Editing a nanobody against a Rhizoctonia solani protein

The target was a mixed lineage kinase domain-containing protein from the fungus Rhizoctonia solani, and the sequence used may be just one domain of it. The binder was a 118-residue nanobody.

Target sequence: MDLGVPNEILGIVVAAARDIHKRSQDISVHRRQCTQMAQRCAELVNSLREQEDALENAKLREAVDELEGVLLKIRKKVFEWADLGRVKSFMRQEQVADDIDTFNGLLDTHINKFQILTSIELNRQQRKMDLYRQNDQEEMKEMLHKIIRSVDDLATAVGMRDDVPKLMQTIQEELKGEQPDTEKYQALRGGLDTLHVKTGILPPLTDRMIPNIWTRGNVH

Starting nanobody: QVQLQESGGGLVQAGGSLRLSCAGSGRTSILYTVAWFRQAPGKEREFVSSIELDGDDTVYRDSVKGRFTIARDNAANAVYLQMNSLKPEDTAVYYCAASRLFPPFDYWGQGTQVTVSS

Computed backbone of the complex, before any changes:
């Protein structure tokens, strides 16, 4: 038995989980969530490798085949996100977050179908993901402020015309939480005005046009 | 079911060389990374070097780059650390550790003492 050489059936899922983990280190937004997702992929592969002597089991073979499909899909997206620049990643960060949630759901389904992890282990993974989601969201606020204060970053955002309305919406949401006499408010306001002037796009939300939707149940 | 055994430690004069070996037994096919750590008296355990068993990518602590080389010997089912130009600050107990696809390092050897005298 050679050191670190998996059998042929497991080689693809081992390589995919490795690739996912290594590239997850390079993404610009939601890195903690993506790294935790990559860790979950590795834990599944490790569990299957512990059972490699039972690969003649039809259920184990099915689990490996289904996991391969999921991991290759995840790998494709992580490589795409890692190739985005910082500003482009920020402009598209909601899609990245939605895709991570979708992939975690696929992993949950696989884990439950084949009972690979205990309920305790799964709950620990979910608590870690919730913490990392919260921390990544705080970093998103910091990244927004860095982008709107940088001439080069804002120019890059202007060039991404299709994504500018979402950036404007994000700025407007942050303005709701800032006092008008603060430097943070003025910077957010200035960034919004620059985007409007440079692109000609009207901000999609205003205080008067946004109901208090964030309190839930007030939308008609 | 994975066991690691270090060997090759000892006493050597500054400027000398030692070669540590970490032999694996049991289901070593599940291992992905082998690493060397060291711990000097009164200090925290610290990373020295690692090798990924898929493709032989290596990492070194800055203070040992150019002096230490990690490599594997598939015929012996082992990983070794060649330590050249040894300095007194390299004195420590050296541990072999291994992990599955990612940390944590779940498998540890018992350690081997390396002492570098002036």
């Amino acid at each position: 038995m050679d050191l670190g050489v998996p059998n042929e059936i497991l080689g693809i899922v081992v390589a995919a989980a490795r690739d996912i983990h290594k590239r997850s280190q390079d993404i610009s937004v939601h890195r903690r969530q993506c790294t935790q997702m990559a860790q979950r992929c590795a834990e599944l592969v490790n569990s299957l490798r512990e059972q490699e002597d039972a690969l003649e089991n039809a259920k184990l073979r099915e689990a490996v085949d289904e996991l391969e499909g999921v991991l290759l899909k995840i790998r494709k997206k992580v490589f795409e996100w890692a190739d985005l620049g910082r500003v482009k990643s920020f402009m598209r960060q909601e899609q990245v977050a939605d895709d991570i949630d979708t992939f975690n759901g696929l992993l949950d389904t696989h884990i439950n179908k084949f009972q690979i992890l205990t309920s305790i282990e799964l709950n620990r993974q979910q608590r870690k993901m919730d913490l990392y989601r919260q921390n990544d969201q705080e970093e998103m606020k910091e990244m927004l402020h860095k982008i709107i204060r940088s001439v080069d970053d804002l120019a890059t955002a202007v060039g991404m015309r299709d994504d500018v309305p979402k950036l404007m919406q994000t700025i407007q949401e942050e303005l709701k939480g800032e006092q008008p006499d603060t430097e943070k408010y003025q910077a957010l306001r200035g960034g919004l005005d620059t985007l409007h002037v440079k692109t000609g796009i009207l901000p999609p939300l205003t205080d008067r046009m946004i109901p208090n939707i964030w309190t839930r149940g007030n939308v008609h | 079911q994975v066991q690691l055994q270090e060997s090759g430690g000892g006493l050597v004069q500054a400027g000398g060389s030692l070669r540590l070996s970490c032999a694996g037994s049991g289901r070593t096919s599940i291992l992905y990374t082998v690493a060397w750590f060291r711990q000097a008296p009164g200090k925290e355990r610290e990373f020295v070097s690692s090798i990924e068993l898929d493709g032989d990518d290596t990492v070194y602590r800055d203070s040992v780059k150019g002096r230490f080389t990690i490599a594997r010997d598939n015929a012996a089912n082992a990983v070794y650390l060649q330590m050249n130009s040894l300095k007194p600050e390299d004195t420590a107990v050296y541990y072999c550790a291994a992990s599955r696809l990612f940390p944590p390092f779940d498998y540890w050897g018992q350690g081997t003492q390396v002492t570098v005298s002036s």

Numbering is sequential along each chain and follows no antibody scheme. The site included the target's N-terminal loop, Met1 to Pro6, a helical stretch carrying Val14, Ala17, Arg18, His21 and Lys22, and another carrying Gln39, Ala42, Asn46, Arg49 and Glu50, with Glu52 in the loop beyond. All structures and effects on binding described here were computed, and none was measured. Each design was made from the running best and compared with it, beginning with the starting nanobody.

Design 1 changed Ile30 to Val in CDR1 and Leu53 to Arg in CDR2. Ile30 had rested against the target's Arg49 and hydrogen-bonded to it through its backbone, while Leu53 lay against the target's Leu3 and Gly4. The pair was predicted to be damaging. The nanobody could not be placed reliably, so there were no new contacts to read. A shorter side chain beside Arg49 or a charge beside the nonpolar Leu3 could each have been responsible.

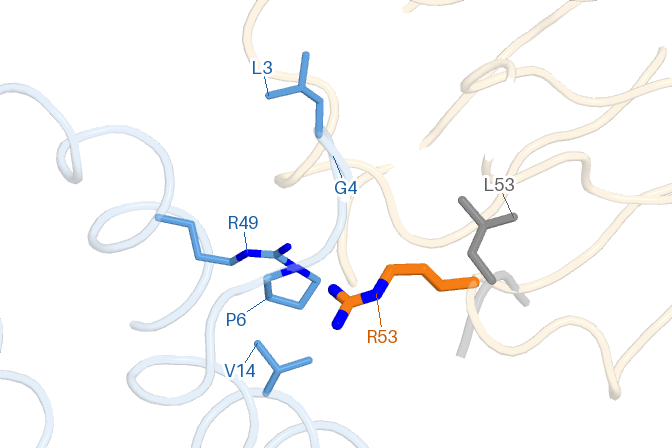
Leu53 to Arg near the target's Leu3, Gly4 and Pro6, with the old side chain gray, the new one orange and target residues blue. In every panel, a dashed line is a polar contact in that particular model; only those that persist from model to model count as bonds in the text.

Design 2 combined Tyr32 to Glu in CDR1 with Arg100 to Ala in CDR3. Tyr32 had leaned on the target's Arg18. Arg100 had touched the target's Asn46 and Glu50, forming a salt bridge with the latter. The modelled interaction got weaker, and no dependable pose emerged. Alanine cannot make that salt bridge, but this design alone could not separate its effect from that of replacing the tyrosine.

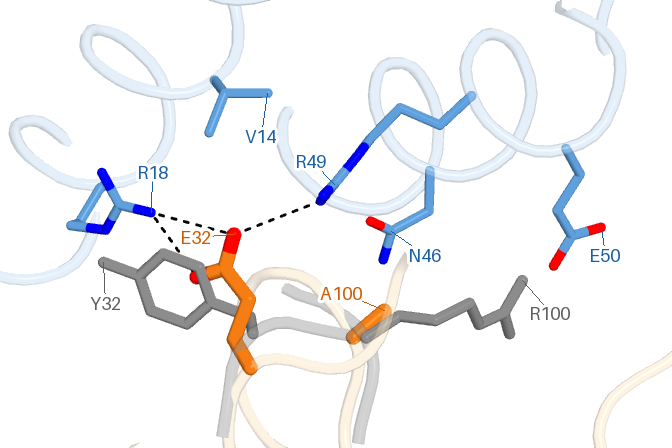
Tyr32 to Glu and Arg100 to Ala, with the target's Arg18, Asn46, Arg49 and Glu50.

Design 3 made three edits: Ile30 to Trp, the nanobody's Glu52 to Leu in CDR2, and Tyr107 to Phe in CDR3. Ile30 had sat on the target's Arg49, Glu52 had formed a salt bridge with the target's Lys22, and Tyr107 had only grazed the target's Glu50. Together they were expected to hurt. The binding geometry was again uncertain. Tryptophan may have been too bulky, or the loss of a charge pair may have mattered.

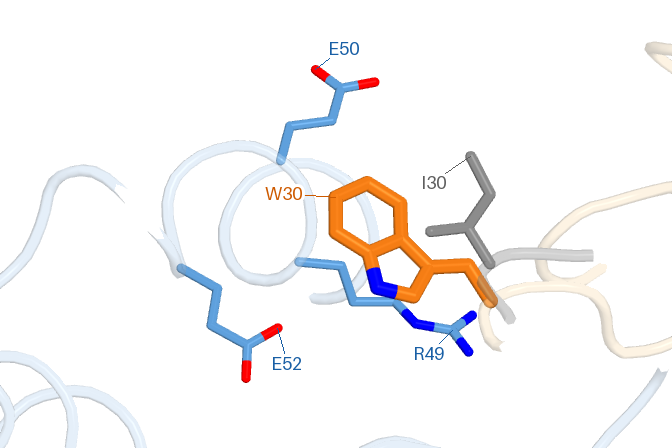
Ile30 to Trp beside the target's Arg49, Glu50 and Glu52.

Design 4 tried Tyr32 to Glu by itself, replacing the ring that had lain against the target's Arg18. This was predicted to be advantageous, and it became the running best. Glu32 formed salt bridges with both Arg18 and Arg49 of the target, which suggested that an acid suited the space between these positive side chains better than a ring did. The nanobody's Asp54 and Leu101 also came to touch Arg18, and its Phe102 reached Gln39. In exchange, its Arg27 lost bonds to the target's Arg49 backbone and Glu52, and Leu101 left Ala17. In hindsight, Arg100 to Ala was the likely problem in design 2.

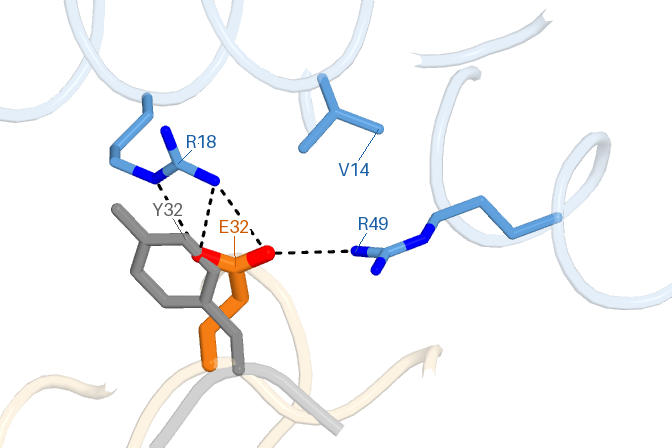
Tyr32 to Glu with the target's Val14, Arg18 and Arg49.

Design 5 changed Arg27 to His in CDR1. By then the arginine lay against the target's Glu50, hydrogen-bonded to its backbone and made a salt bridge with the target's Asp53. The modelled interaction got stronger, so the edit was carried forward. His27 touched the target's Glu50 and Glu52 and hydrogen-bonded to Glu52. A compact polar ring may have fitted this acidic edge more neatly than a long, flexible arginine, even without the salt bridge.

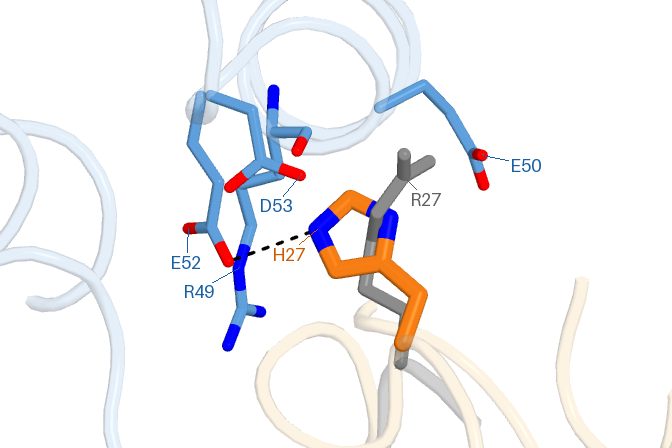
Arg27 to His among the target's Arg49, Glu50, Glu52 and Asp53.

Design 6 brought together Thr28 to Ile in CDR1 with Asp54 to Tyr and Asp57 to Ser in CDR2. Thr28 had touched the target's Leu3 and shared a backbone hydrogen bond with Gly4. Asp54 had formed a salt bridge with the target's Arg18, and Asp57, originally paired with Lys22, no longer had a steady partner. The set was expected to help, and all three edits entered the running best. Ile28 kept the old contacts and added the target's Asp2, Tyr54 rested on Arg18, and Ser57 stayed free. The nanobody's Ser29 also gained contact with Met1, and its Leu31 with Leu3. More nonpolar contact along the target's N-terminus was a plausible explanation, though no edit could be credited individually.

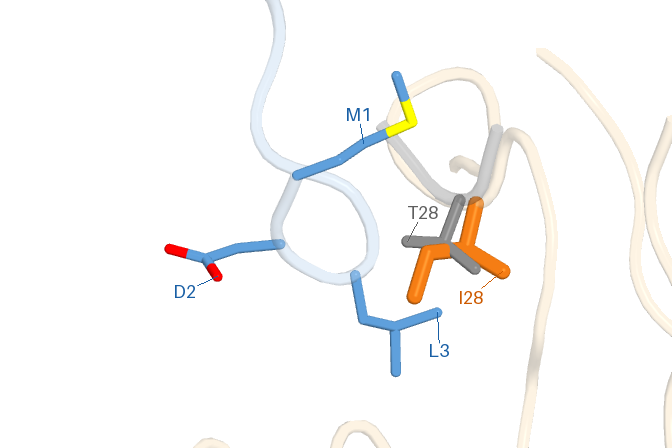
Thr28 to Ile next to the target's Met1, Asp2 and Leu3.

Design 7 changed Ser29 to Gln and Ile30 to Glu, both in CDR1. Ser29 had touched the target's Met1 and hydrogen-bonded to its Glu52 and, through the backbone, to its Arg49. Ile30 had lain along Arg49. The prediction was that these edits would be severely damaging, and it offered no trustworthy pose. Glutamine may have been too long for the serine's place, while the new acid gave up a nonpolar contact close to the target's own Glu50.

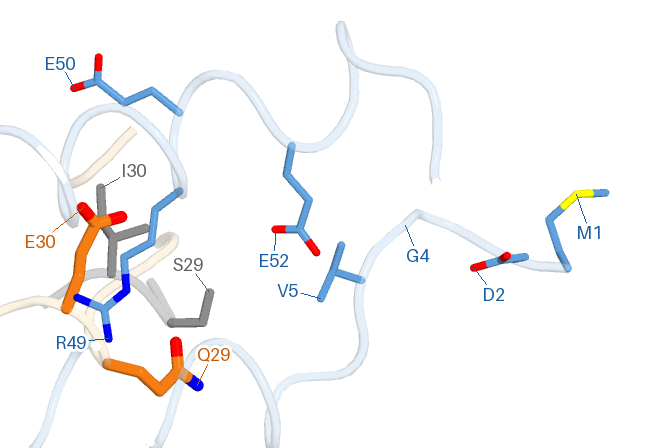
Ser29 to Gln and Ile30 to Glu, with the target's Met1, Gly4, Arg49, Glu50 and Glu52.

Design 8 had the single edit Arg100 to Asn, at the CDR3 residue that touched the target's Asn46 and paired with its Glu50. The modelled interaction became much weaker, with no well-defined placement. Asparagine, like the alanine of design 2, is short and uncharged, so both results suggested that this position needed arginine's reach and positive charge.

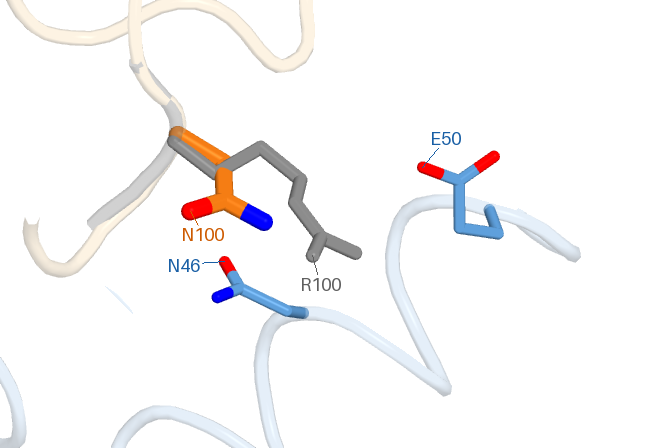
Arg100 to Asn, laid onto the earlier design's pose, with the target's Asn46 and Glu50.

Design 9 changed its neighbor, Leu101 to Gln. The leucine had nestled against the target's Arg18, Ala42 and Val45, with a backbone hydrogen bond to Asn46. This was expected to hurt badly, and the complex could not be modelled with confidence. Glutamine is similar in size, so the likely fault was its polar amide, which would shed water without finding good partners on a largely nonpolar patch.

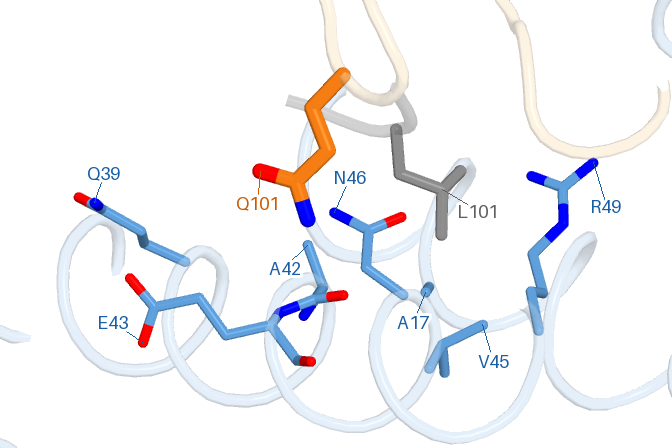
Leu101 to Gln, laid onto the earlier design's pose, near the target's Ala17, Ala42, Val45 and Asn46.

Design 10 changed His27 to Tyr. In the running best, the histidine touched the target's Met1, Glu50 and Glu52, and hydrogen-bonded to Glu52 and the Arg49 backbone. The swap was predicted to be damaging. Tyr27 kept Met1 but otherwise traded those contacts for the target's Asp53, which it touched and hydrogen-bonded, while the nanobody's Arg100 settled against Glu50. Both tyrosine and the earlier arginine reached out to Asp53, and both fared worse than histidine, suggesting that a shorter side chain fitted better here.

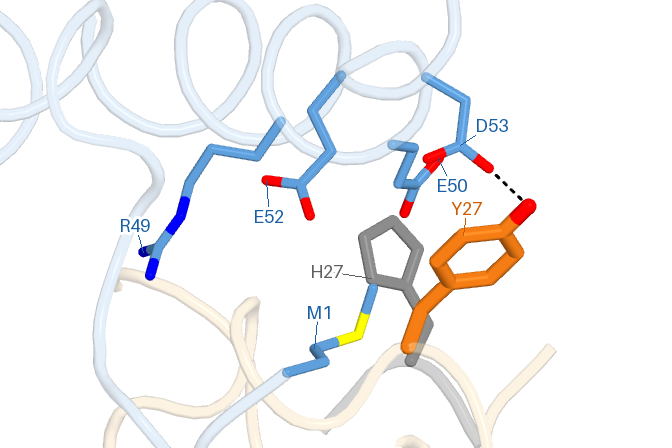
His27 to Tyr with the target's Met1, Arg49, Glu50, Glu52 and Asp53.

Design 11 paired Ile30 to Asn with Leu53 to Ser. The old side chains had covered the target's Arg49 and its Leu3 and Gly4, respectively. The modelled interaction got far weaker and had no reliable geometry. Both edits replaced a hydrophobic side chain with a polar one, probably giving up useful nonpolar contact, but their shares of the loss could not be told apart.

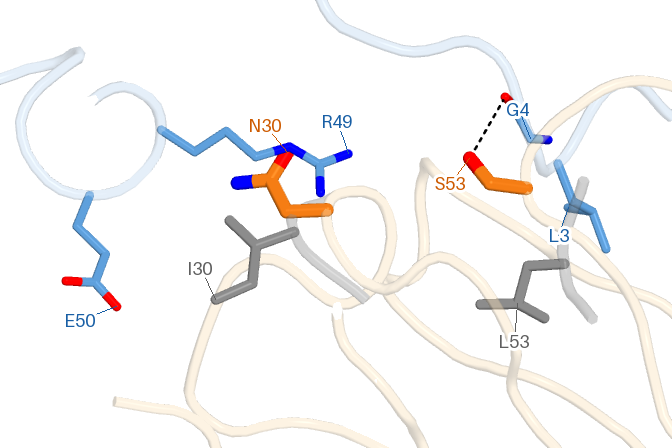
Ile30 to Asn and Leu53 to Ser, with the target's Leu3, Gly4, Arg49 and Glu50.

Design 12 changed Ser29 to Gly, removing the side chain of a residue that touched the target's Met1 and hydrogen-bonded to its Arg49 and Glu52. The edit was expected to hurt. Gly29 preserved the backbone bond to Arg49 but lost Met1 and Glu52, and the nanobody's His27 slipped off Glu50. The serine hydroxyl thus appeared to be useful, and glycine may also have loosened the loop.

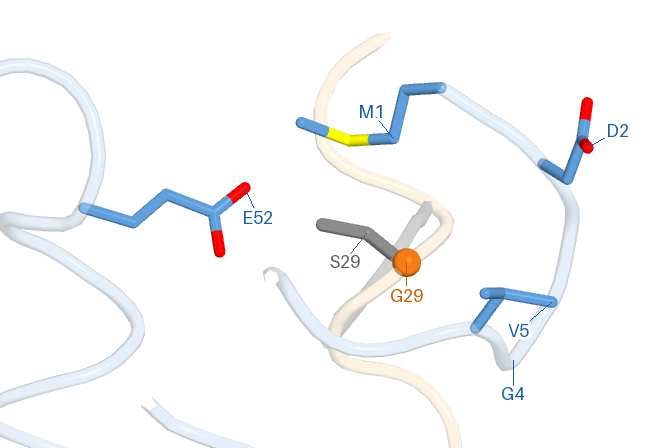
Ser29 to Gly beside the target's Met1, Asp2, Gly4, Val5 and Glu52.

Design 13 changed Gly26 to Arg in CDR1, where the glycine had only brushed the target's Met1. This was predicted to be highly damaging, and no credible pose was found. The contacts did not explain it. Glycine permits backbone angles that other residues resist, so the edit may have disturbed the shape of CDR1.

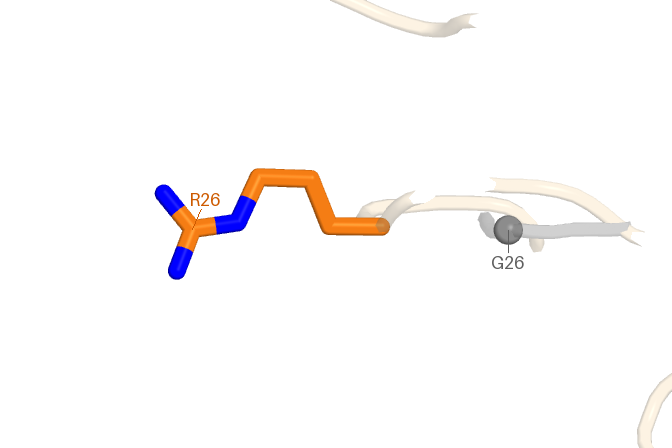
Gly26 to Arg, with no target residue close enough to be drawn.

Design 14 combined Ile28 to Glu, Ser29 to Glu and Tyr54 to Val. Ile28 had lain against the target's Asp2 and Leu3 with a backbone bond to Gly4, Ser29 had engaged its Met1, Arg49 and Glu52, and Tyr54 had covered its Arg18. The combination was expected to hurt greatly, and it left the placement unresolved. The new acids could have been repelled by the target's Asp2 and Glu52, and valine offered Arg18 less surface than tyrosine. Any of these may have contributed.

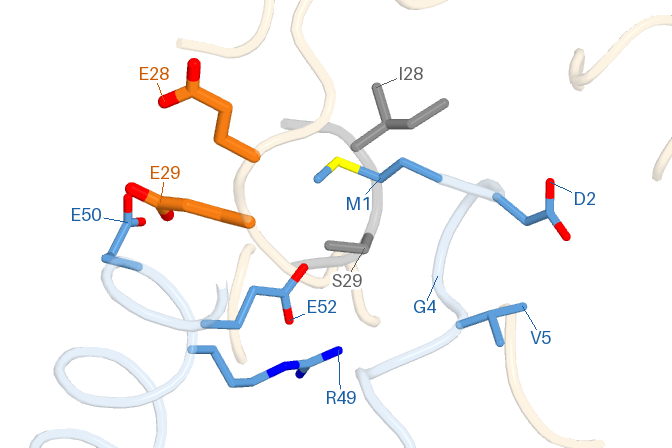
Ile28 to Glu and Ser29 to Glu, laid onto the earlier design's pose, near the target's Met1, Asp2, Arg49 and Glu52.

Design 15 changed Gly55 to Asp in CDR2 and Pro103 to Ala in CDR3. Neither old residue had any steady contact with the target. The modelled interaction got stronger, making this the running best. Asp55 remained out of contact, and Ala103 just skimmed the target's Asn46. The gains lay next door: the nanobody's Tyr54 hydrogen-bonded to Lys22, and the backbone of its Phe102 to Gln39, although its Leu31 left Leu3 and its Leu101 left Val45. The edits may have let the loops settle differently, but neither was tested alone.

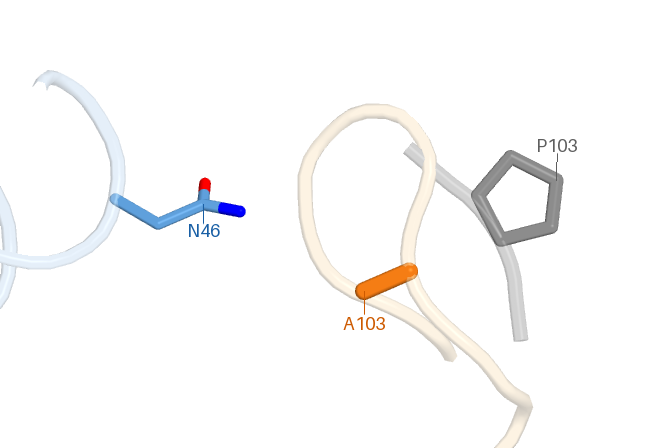
Pro103 to Ala beside the target's Asn46.

Design 15 was the best overall, with a confidently modelled interface and a predicted interaction far stronger than that of the start. It carried Arg27 to His, Thr28 to Ile, Tyr32 to Glu, Asp54 to Tyr, Gly55 to Asp, Asp57 to Ser and Pro103 to Ala.

Final nanobody: QVQLQESGGGLVQAGGSLRLSCAGSGHISILETVAWFRQAPGKEREFVSSIELYDDSTVYRDSVKGRFTIARDNAANAVYLQMNSLKPEDTAVYYCAASRLFAPFDYWGQGTQVTVSS

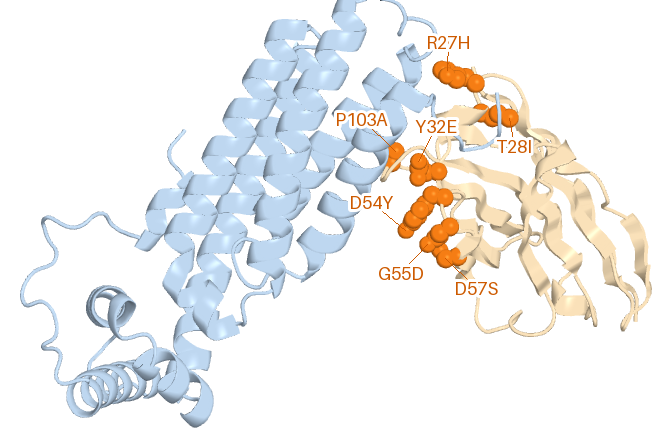
The whole final complex, with the target pale blue, the nanobody pale orange and side chains that differ from the start as orange spheres.

For this target, the predictions favored charges with specific partners: an acid at nanobody position 32 between the target's Arg18 and Arg49, and arginine at 100 facing its Glu50. They favored compact hydrogen-bonding side chains near the target's Glu52, namely histidine at 27 and serine at 29, and hydrophobic leucine at 101 against Ala17, Arg18 and Ala42. Ile28 and Leu53 on the target's N-terminal loop, Ile30 on Arg49 and Tyr54 on Arg18 also belonged to the favored interface, though they were only ever edited in combinations. The nanobody's Phe102, lying against Arg18, His21 and Ala42, and its framework residues Arg72 and Asn77, bonded to the target's N-terminal backbone, took part but were never varied.

The predictions argued against a polar residue at 101, a short neutral one at 100, longer ones at 27, glycine at 29 and arginine in place of Gly26. Less certainly, they disfavored acids at 28 to 30 and polar replacements for Ile30 and Leu53.